User: How can an antibody grip a site that mixes aromatic and aliphatic side chains with charged lysines and polar loops? The target is an HTH domain-containing protein from Ammoniphilus.

Target sequence: MNPNERMVTRIKSIYYYLKKKGNDVHSTELAEEFGYTTRTIQRDLKTLEYNNLIKNTGKGKWVVI

Starting antibody Fv: VH: QVQLVQSGAEVKKPGASVKVSCKASGYTLADYKLNWVRQAPGQGLEWMGWIHAKERLTDYAQKVQGRVTMTADTSTSTAYMDLRSLRSDDTAVYYCARSNPWKTGRALDVWGQGTTVTVSS VL: DIVMTQTPLSLSVTPGQPASISCKSSQSLLLIVGINYLYWYLQKPGQPPQLLIYEASNRFSGVPDRFSGSGSGTDFTLKISRVEAEDVGIYYCMQAIQSPYTFGQGTKVEIK

A model of the two together, with the target as the first chain:
């Protein structure tokens, strides 16, 4: 799997994880769950936010909207 | 049971305002987007916008931007759509409809029964 | 605004026969997360619309398995494997990839 395919798969997995949780989730929980750096997870979360799929609820937490 | 119950029919003159209510039961109104959709007589469906009460977010269709205000009263589990400066082409059935972002995404998965608004001189 | 085009606009079907409705969007509805933001609704006579298919291919709870959705990007199809009398009404596709959400013109399905 090339890097772009890996990124898309990761972003999709993060989104479905947030959907399943049903409430806000801290970016550090996501980093631990998926085994990536907090910076990588934060970038993915910004991509999801740009697409109006999630919102920052404060203190590093994110929820599906 | 998840249910949306709307206020009754309204007859208005051009230039007036209308405020349609939508009472939610069987779920927490504030946690979900509530959309408003209208249907002119014999016509298709037109999305007007949504409100997310908990996150204090709204998104209005540009066509009605500046004339519409969507609000919610979480204590009574009731949402409102206020449409101002009414014109004859605002005559339609107005629906509220819920989106469940955790399951069906941006789908309109539960609909109110509709409220007929007639604007005539 | 994304334009949603349905074909046909009217469909007369013998009971028990299949039906197929096309929905084409003016822009791709496939987002980076691999989701098509395409939805199908049925409005039975005198009723509000009801959700049939979400995200192109998922049946909503309680929708019979004779309904199926397919397609990706700009081209989508709703199929009814065997039309029943209770399937009569107007079918709408809707995109929700971006604001404003827009609907197709509707396809009236009736029994002949």
């Amino acid at each position: 799997m090339n890097p772009n395919e890996r990124m898309v798969t990761r972003i999709k997995s993060i989104y479905y994880y947030l959907k399943k949780k049903g409430n806000d989730v801290h970016s550090t929980e996501l980093a631990e769950e998926f085994g990536y750096t907090t910076r990588t997870i934060q970038r993915d979360l910004k991509t999801l936010e740009y697409n109006n799929l999630i919102k920052n609820t404060g203190k590093g937490k994110w929820v599906v909207i | 049971q998840v249910q949306l119950v709307q206020s009754g029919a309204e007859v208005k003159k051009p230039g007036a305002s209308v405020k349609v209510s939508c009472k939610a039961s069987g779920y927490t109104l504030a946690d979900y987007k509530l959309n408003w959709v209208r249907q002119a007589p014999g016509q298709g469906l037109e999305w007007m916008g949504w409100i997310h009460a908990k996150e204090r977010l709204t998104d209005y269709a540009q066509k009605v931007q500046g004339r519409v205000t969507m609000t919610a009263d979480t204590s009574t589990s009731t949402a409102y759509m206020d449409l101002r400066s009414l014109r004859s082409d605002d005559t339609a059935v107005y629906y509220c409809a819920r989106s469940n972002p955790w399951k069906t995404g941006r789908a309109l998965d539960v609909w109110g029964q509709g409220t007929t608004v007639t604007v005539s001189s | 605004d994304i334009v949603m085009t349905q074909t046909p606009l009217s469909l007369s079907v013998t009971p028990g026969q299949p039906a197929s409705i096309s929905c084409k969007s003016s822009q791709s509805l496939l987002l980076i997360v691999g989701i098509n933001y395409l939805y199908w609704y049925l409005q039975k006579p005198g009723q509000p619309p009801q959700l049939l298919i979400y995200e192109a291919s998922n049946r909503f709870s309680g929708v019979p398995d004779r309904f199926s959705g397919s397609g990706s990007g700009t081209d989508f199809t709703l199929k009814i494997s065997r039309v029943e009398a209770e399937d009569v009404g107007i079918y709408y596709c809707m995109q929700a990839i971006q604001s404003p959400y827009t609907f197709g013109q509707g396809t009236k399905v009736e029994i002949k």

Reply: It has to cover nonpolar surface while leaving polar groups either a partner or access to water. All structures here are computed, and each mutation's effect is inferred from a predicted interface, not measured. Residues are numbered sequentially along each chain, with no antibody numbering scheme.

User: What does tryptophan in place of heavy-chain Arg106 do?

Reply: The starting design has no reliable placement on the target, so the arginine's contacts are unknown. This candidate ranks worse and is set aside. Its own placement is also uncertain, leaving no structural explanation.

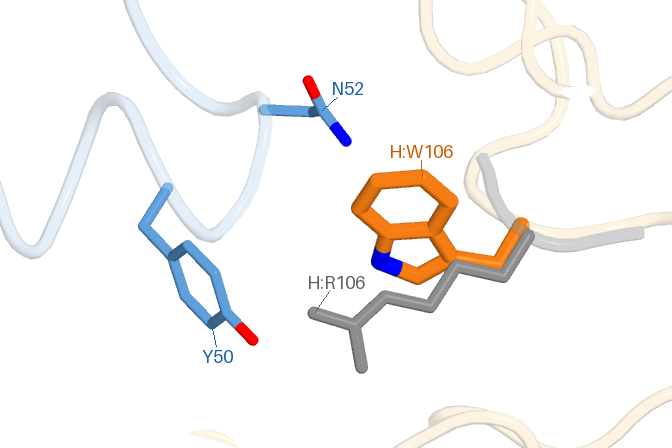
Tryptophan (orange) in place of heavy-chain Arg106 (gray) near target Tyr50 and Asn52 (blue), with the old binder overlaid on the new pose. Each close-up shows one of several predicted models, with close polar atoms joined by dashes; the discussion ignores those that don't recur across predictions.

User: And tyrosine in place of heavy-chain Glu55?

Reply: The glutamate likewise has no assignable contacts. The mutation is predicted to boost binding greatly, making this the best design so far. Tyr55 hydrogen-bonds to the backbone of target Asp24 and rests against Asp24, Thr57 and Val63. Its ring probably supplies an anchor where a negative charge would sit poorly beside the aspartate.

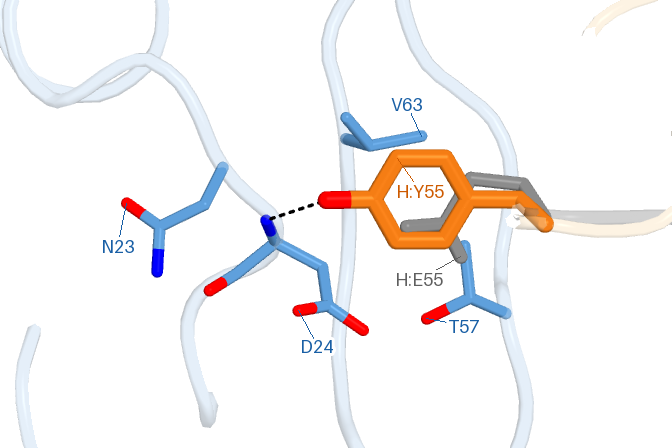
Tyrosine in place of heavy-chain Glu55 near target Asn23, Asp24, Thr57 and Val63, with the old binder overlaid on the new pose.

User: Building on that, what about glutamate in place of heavy-chain Trp102?

Reply: The tryptophan lies against target Lys19, Gly22 and Val63. The candidate ranks about the same, so tryptophan stays. Glutamate keeps only the Gly22 contact, suggesting that the ring's extra packing brings little net benefit.

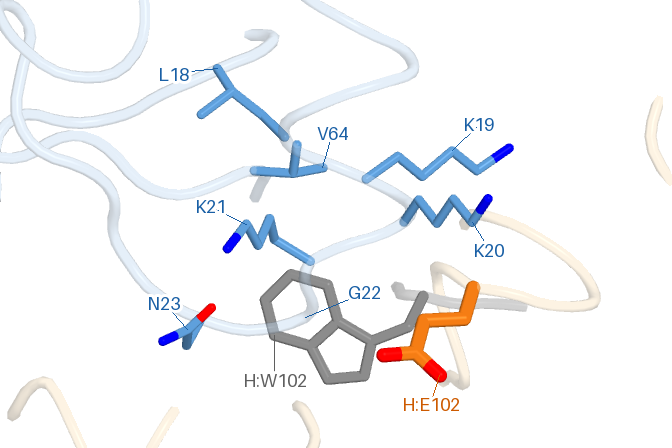
Glutamate in place of heavy-chain Trp102, with target Lys19, Gly22 and their neighbours.

User: How does glutamate in place of light-chain Gly34 fare?

Reply: The glycine has no consistent target contact. Predicted binding is essentially unchanged, and the mutation is dropped. Glu34 forms a salt bridge with target Lys12, which may only repay the cost of drawing both charges away from water.

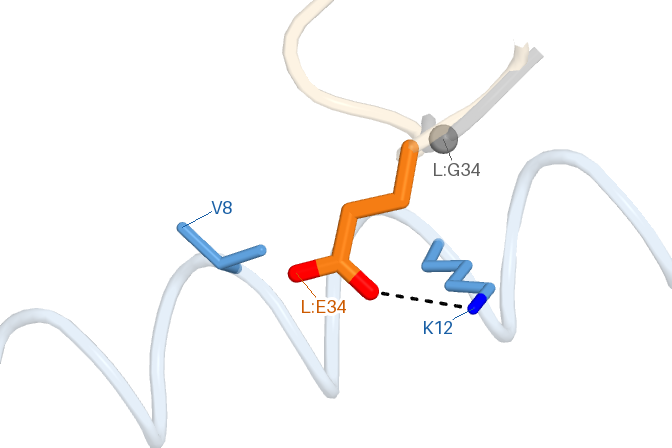
Glutamate in place of light-chain Gly34, with target Val8 and Lys12.

User: What about serine in place of heavy-chain Trp102?

Reply: This again removes the ring lying on target Lys19, Gly22 and Val63. The candidate scores above the best design so far and replaces it. Serine only grazes Lys19 and Gly22, so direct contacts do not explain the gain.

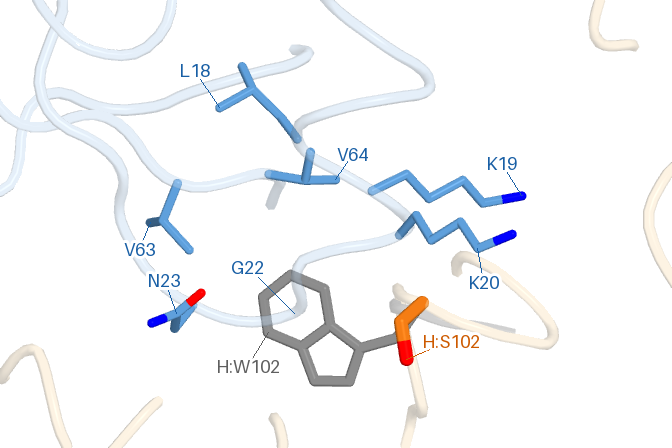
Serine in place of heavy-chain Trp102, with target Lys19, Gly22, Val63 and their neighbours.

User: And tyrosine in place of heavy-chain Pro101?

Reply: The proline lightly brushes target Lys19 and Val64. This candidate is expected to be a weaker binder, so proline remains. Tyrosine does hydrogen-bond to the Gly22 backbone and press against Gly22 and Val64, but proline's restraint on the loop may be worth more.

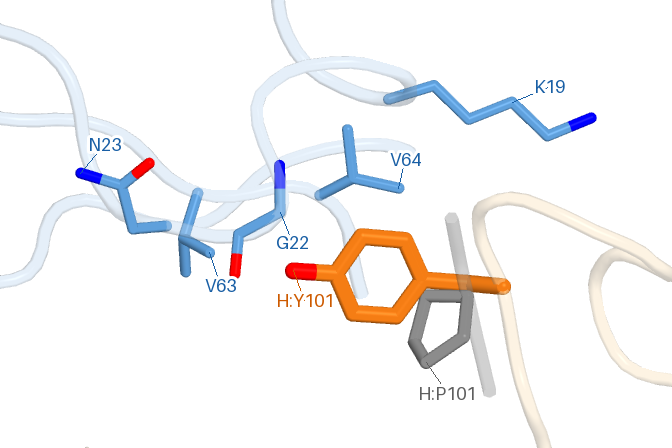
Tyrosine in place of heavy-chain Pro101, with target Lys19, Gly22, Val64 and their neighbours.

User: What happens with tryptophan in place of light-chain Tyr37?

Reply: The tyrosine hydrogen-bonds to target Tyr15 and touches Leu53. The candidate ranks better, and the mutation is carried forward. Tryptophan gives up the hydrogen bond but lies against both residues, suggesting that this patch prefers a broad nonpolar face.

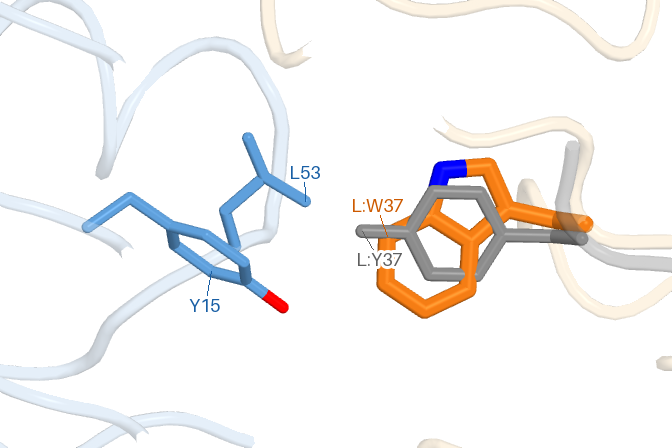
Tryptophan in place of light-chain Tyr37, with target Tyr15 and Leu53.

User: How about tyrosine in place of heavy-chain Lys33?

Reply: The lysine rests on target Ile65. The ranking hardly moves, so lysine stays. Tyrosine keeps that contact and hydrogen-bonds to the target's Val64 backbone, while heavy-chain Pro101 and Ser102 gain hydrogen bonds to target Lys19. However, light-chain Glu55 loses its salt bridge to Lys19, perhaps cancelling the gains.

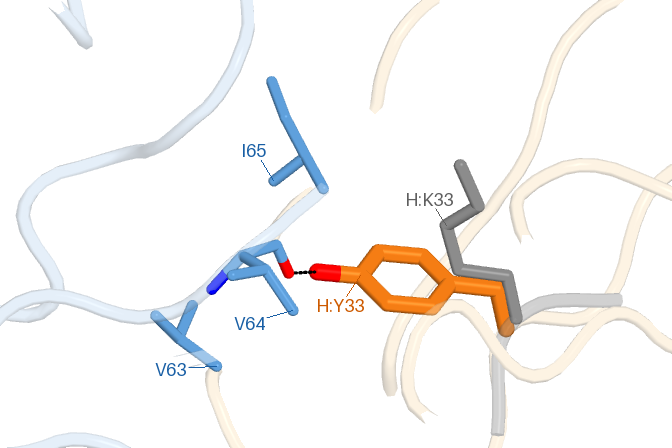
Tyrosine in place of heavy-chain Lys33, with target Val63, Val64 and Ile65.

User: And arginine in place of heavy-chain His52?

Reply: The histidine makes no lasting target contact. This candidate scores about level with the best design so far and is not adopted. Arginine hydrogen-bonds to the backbone of target Gly22 and Val64, and further bonds appear nearby. These may simply replace bonds to water.

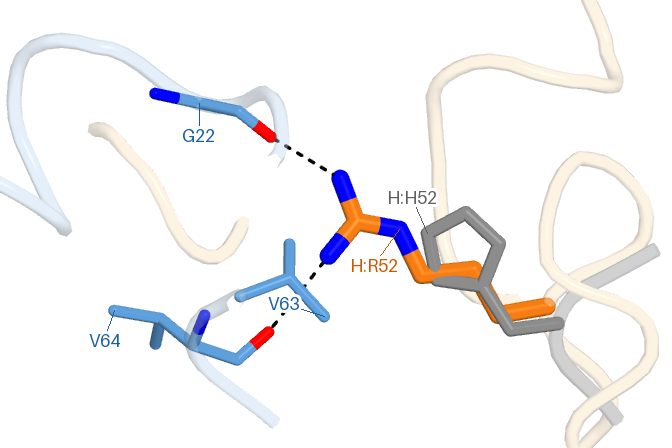
Arginine in place of heavy-chain His52, with target Gly22, Val63 and Val64.

User: What does asparagine in place of light-chain Leu31 do?

Reply: The leucine sits against target Leu53. The mutation is predicted to boost binding and is kept. Asparagine scarcely reaches Leu53, but neighbouring light-chain Ile32 now meets target Asn51, so the benefit may come from how the loop settles.

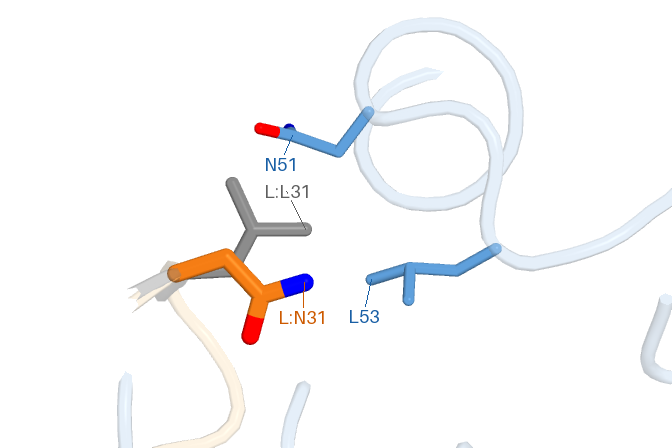
Asparagine in place of light-chain Leu31, with target Asn51 and Leu53.

User: What about glutamine in place of light-chain Val33?

Reply: The valine nestles among target Lys12, Tyr15 and Leu53. The candidate scores far below the best design so far and is rejected. It can no longer be placed reliably on the target, plausibly because a longer, polar side chain disrupts a snug nonpolar fit.

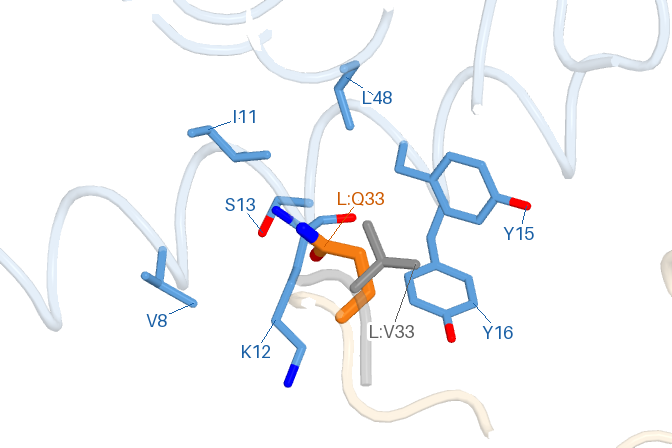
Glutamine in place of light-chain Val33 near target Lys12, Tyr15, Tyr16 and their neighbours, with the variant overlaid on the earlier design's pose.

User: And phenylalanine in place of heavy-chain Leu29?

Reply: The leucine has no regular partner on the target. Expected binding is much the same, so leucine is retained. Phenylalanine finds no partner either, and a new contact between heavy-chain Pro101 and target Ile65 brings no evident advantage.

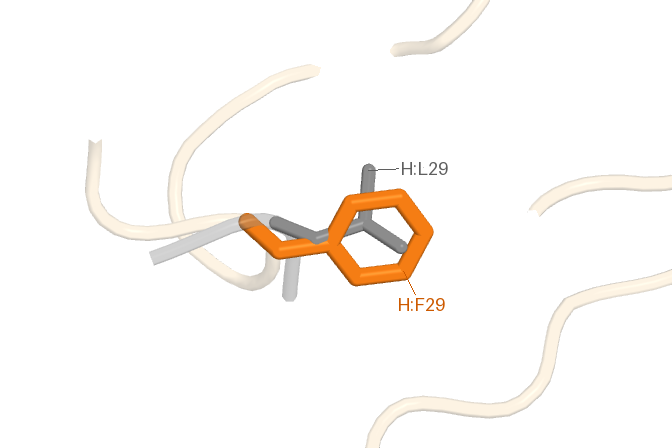
Phenylalanine in place of heavy-chain Leu29, with no target residue close enough to draw.

User: How does glycine in place of heavy-chain Arg106 fare?

Reply: In the best design so far, the arginine hydrogen-bonds to the backbone of target Asn52 and Ile65. The mutation is predicted to diminish binding and is discarded. Glycine loses both bonds. Although heavy-chain Pro101 gains contact with Ile65, heavy-chain Trp50 loses it, and light-chain Trp37 parts from target Tyr15. The arginine may therefore help seat both chains.

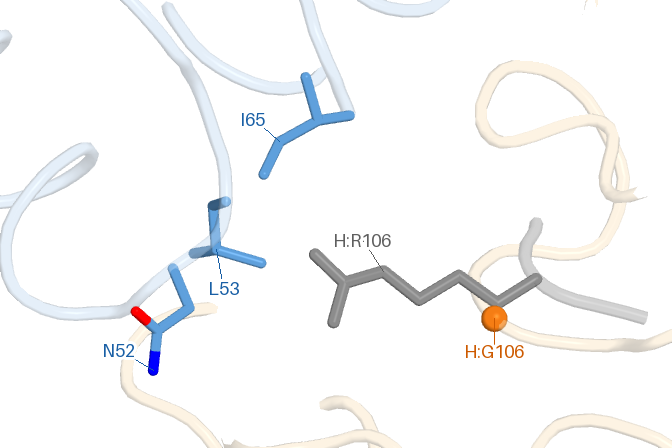
Glycine in place of heavy-chain Arg106, with target Asn52, Leu53 and Ile65.

User: What happens with arginine in place of heavy-chain Ser102?

Reply: The serine just skims target Lys19 and Gly22. The two designs rank about equally, and serine stays. Arginine bonds to the target's Lys20 backbone and touches Gly22. Possibly offsetting this, light-chain Ile35 leaves target Tyr15, and light-chain Glu55 loses its salt bridge. Since bulky arginine matches serine, small size alone cannot explain serine's advantage over tryptophan.

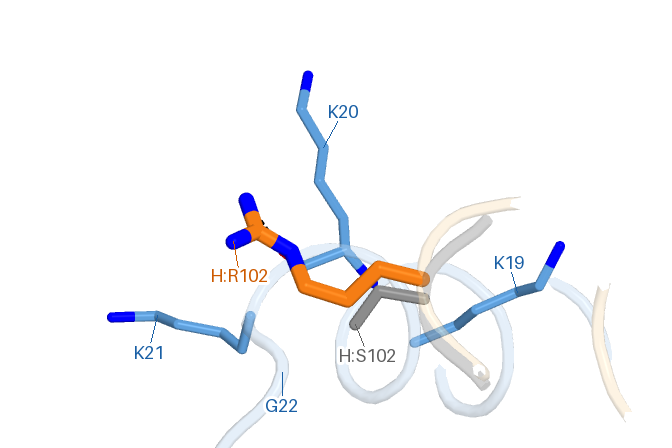
Arginine in place of heavy-chain Ser102, with target Lys19, Lys20, Lys21 and Gly22.

User: And glutamate in place of heavy-chain Lys103?

Reply: The lysine makes only glancing contact with target Lys19. Predicted binding holds steady, and the mutation is not kept. Glutamate's contact is equally faint, probably too marginal for the charge reversal to matter.

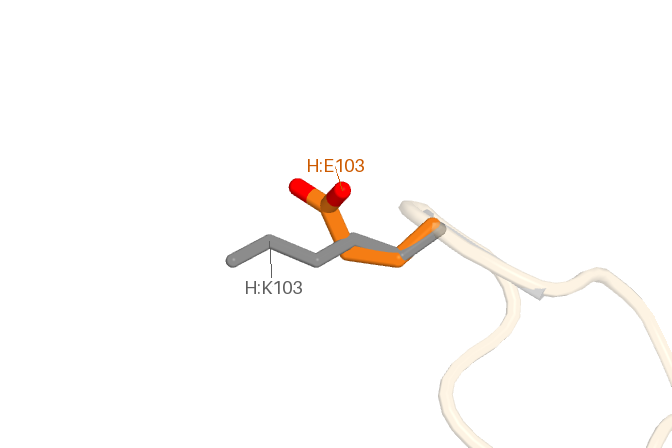
Glutamate in place of heavy-chain Lys103, with no target residue close enough to draw.

User: What about lysine in place of heavy-chain Arg106?

Reply: The arginine bridges the backbones of target Asn52 and Ile65. This candidate scores about the same, so arginine remains. Lysine keeps the Asn52 bond, and light-chain Ile97 adds another, though light-chain contacts with target Tyr16 and Lys19 are lost. Given the results for glycine and tryptophan, a long, positive hydrogen-bond donor seems to suit this position.

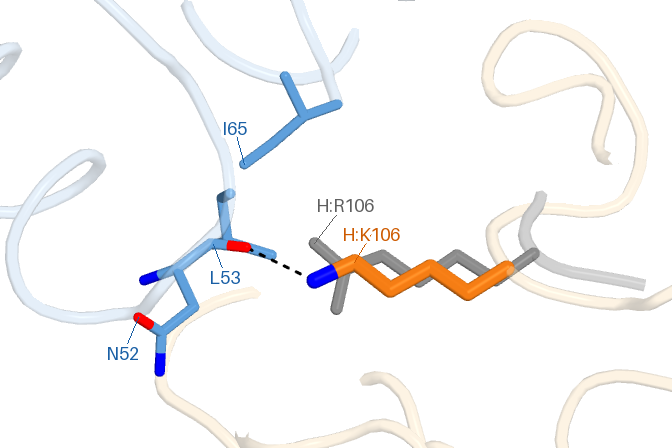
Lysine in place of heavy-chain Arg106, with target Asn52, Leu53 and Ile65.

User: Which design ranks best overall?

Reply: The one combining heavy-chain Tyr55 and Ser102 with light-chain Asn31 and Trp37. It has a confidently modelled interface and is expected to be a far stronger binder than the start.

Its sequence: VH: QVQLVQSGAEVKKPGASVKVSCKASGYTLADYKLNWVRQAPGQGLEWMGWIHAKYRLTDYAQKVQGRVTMTADTSTSTAYMDLRSLRSDDTAVYYCARSNPSKTGRALDVWGQGTTVTVSS VL: DIVMTQTPLSLSVTPGQPASISCKSSQSLLNIVGINWLYWYLQKPGQPPQLLIYEASNRFSGVPDRFSGSGSGTDFTLKISRVEAEDVGIYYCMQAIQSPYTFGQGTKVEIK

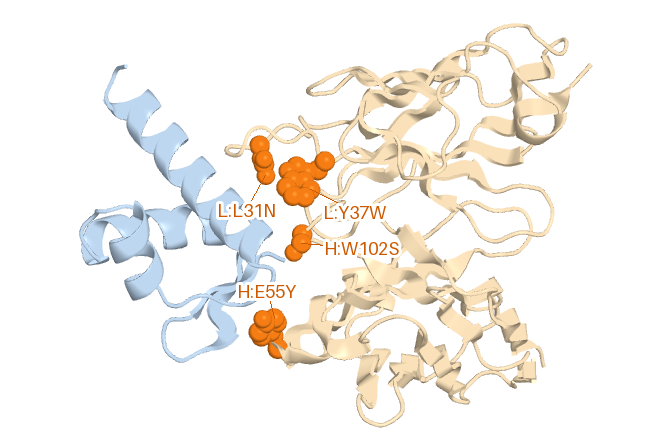
The whole final complex, with the target pale blue, the binder pale orange and side chains that differ from the start as orange spheres.

User: So what does this target want from a binder?

Reply: The predictions favor an aromatic hydrogen-bond donor at heavy-chain position 55, against target Asp24, Thr57 and Val63, and arginine or lysine at heavy-chain 106 to reach the Asn52 backbone. Around target Tyr15 and Leu53, they favor nonpolar cover from compact light-chain Val33 and broad Trp37, with Ile35 alongside.

Other modelled contacts include heavy-chain Lys33 and Trp50 on target Ile65, heavy-chain Leu57 on target Lys55, and the salt bridge from light-chain Glu55 to target Lys19. Serine or arginine suits heavy-chain 102, and asparagine suits light-chain 31, without needing extensive contact.

Above all, the predictions argue against a longer polar residue at light-chain 33 or a return to glutamate at heavy-chain 55. They also disfavor tyrosine at heavy-chain 101 and glycine or tryptophan at heavy-chain 106. Extra hydrogen bonds and salt bridges often bring no predicted gain, so weigh each against what it displaces.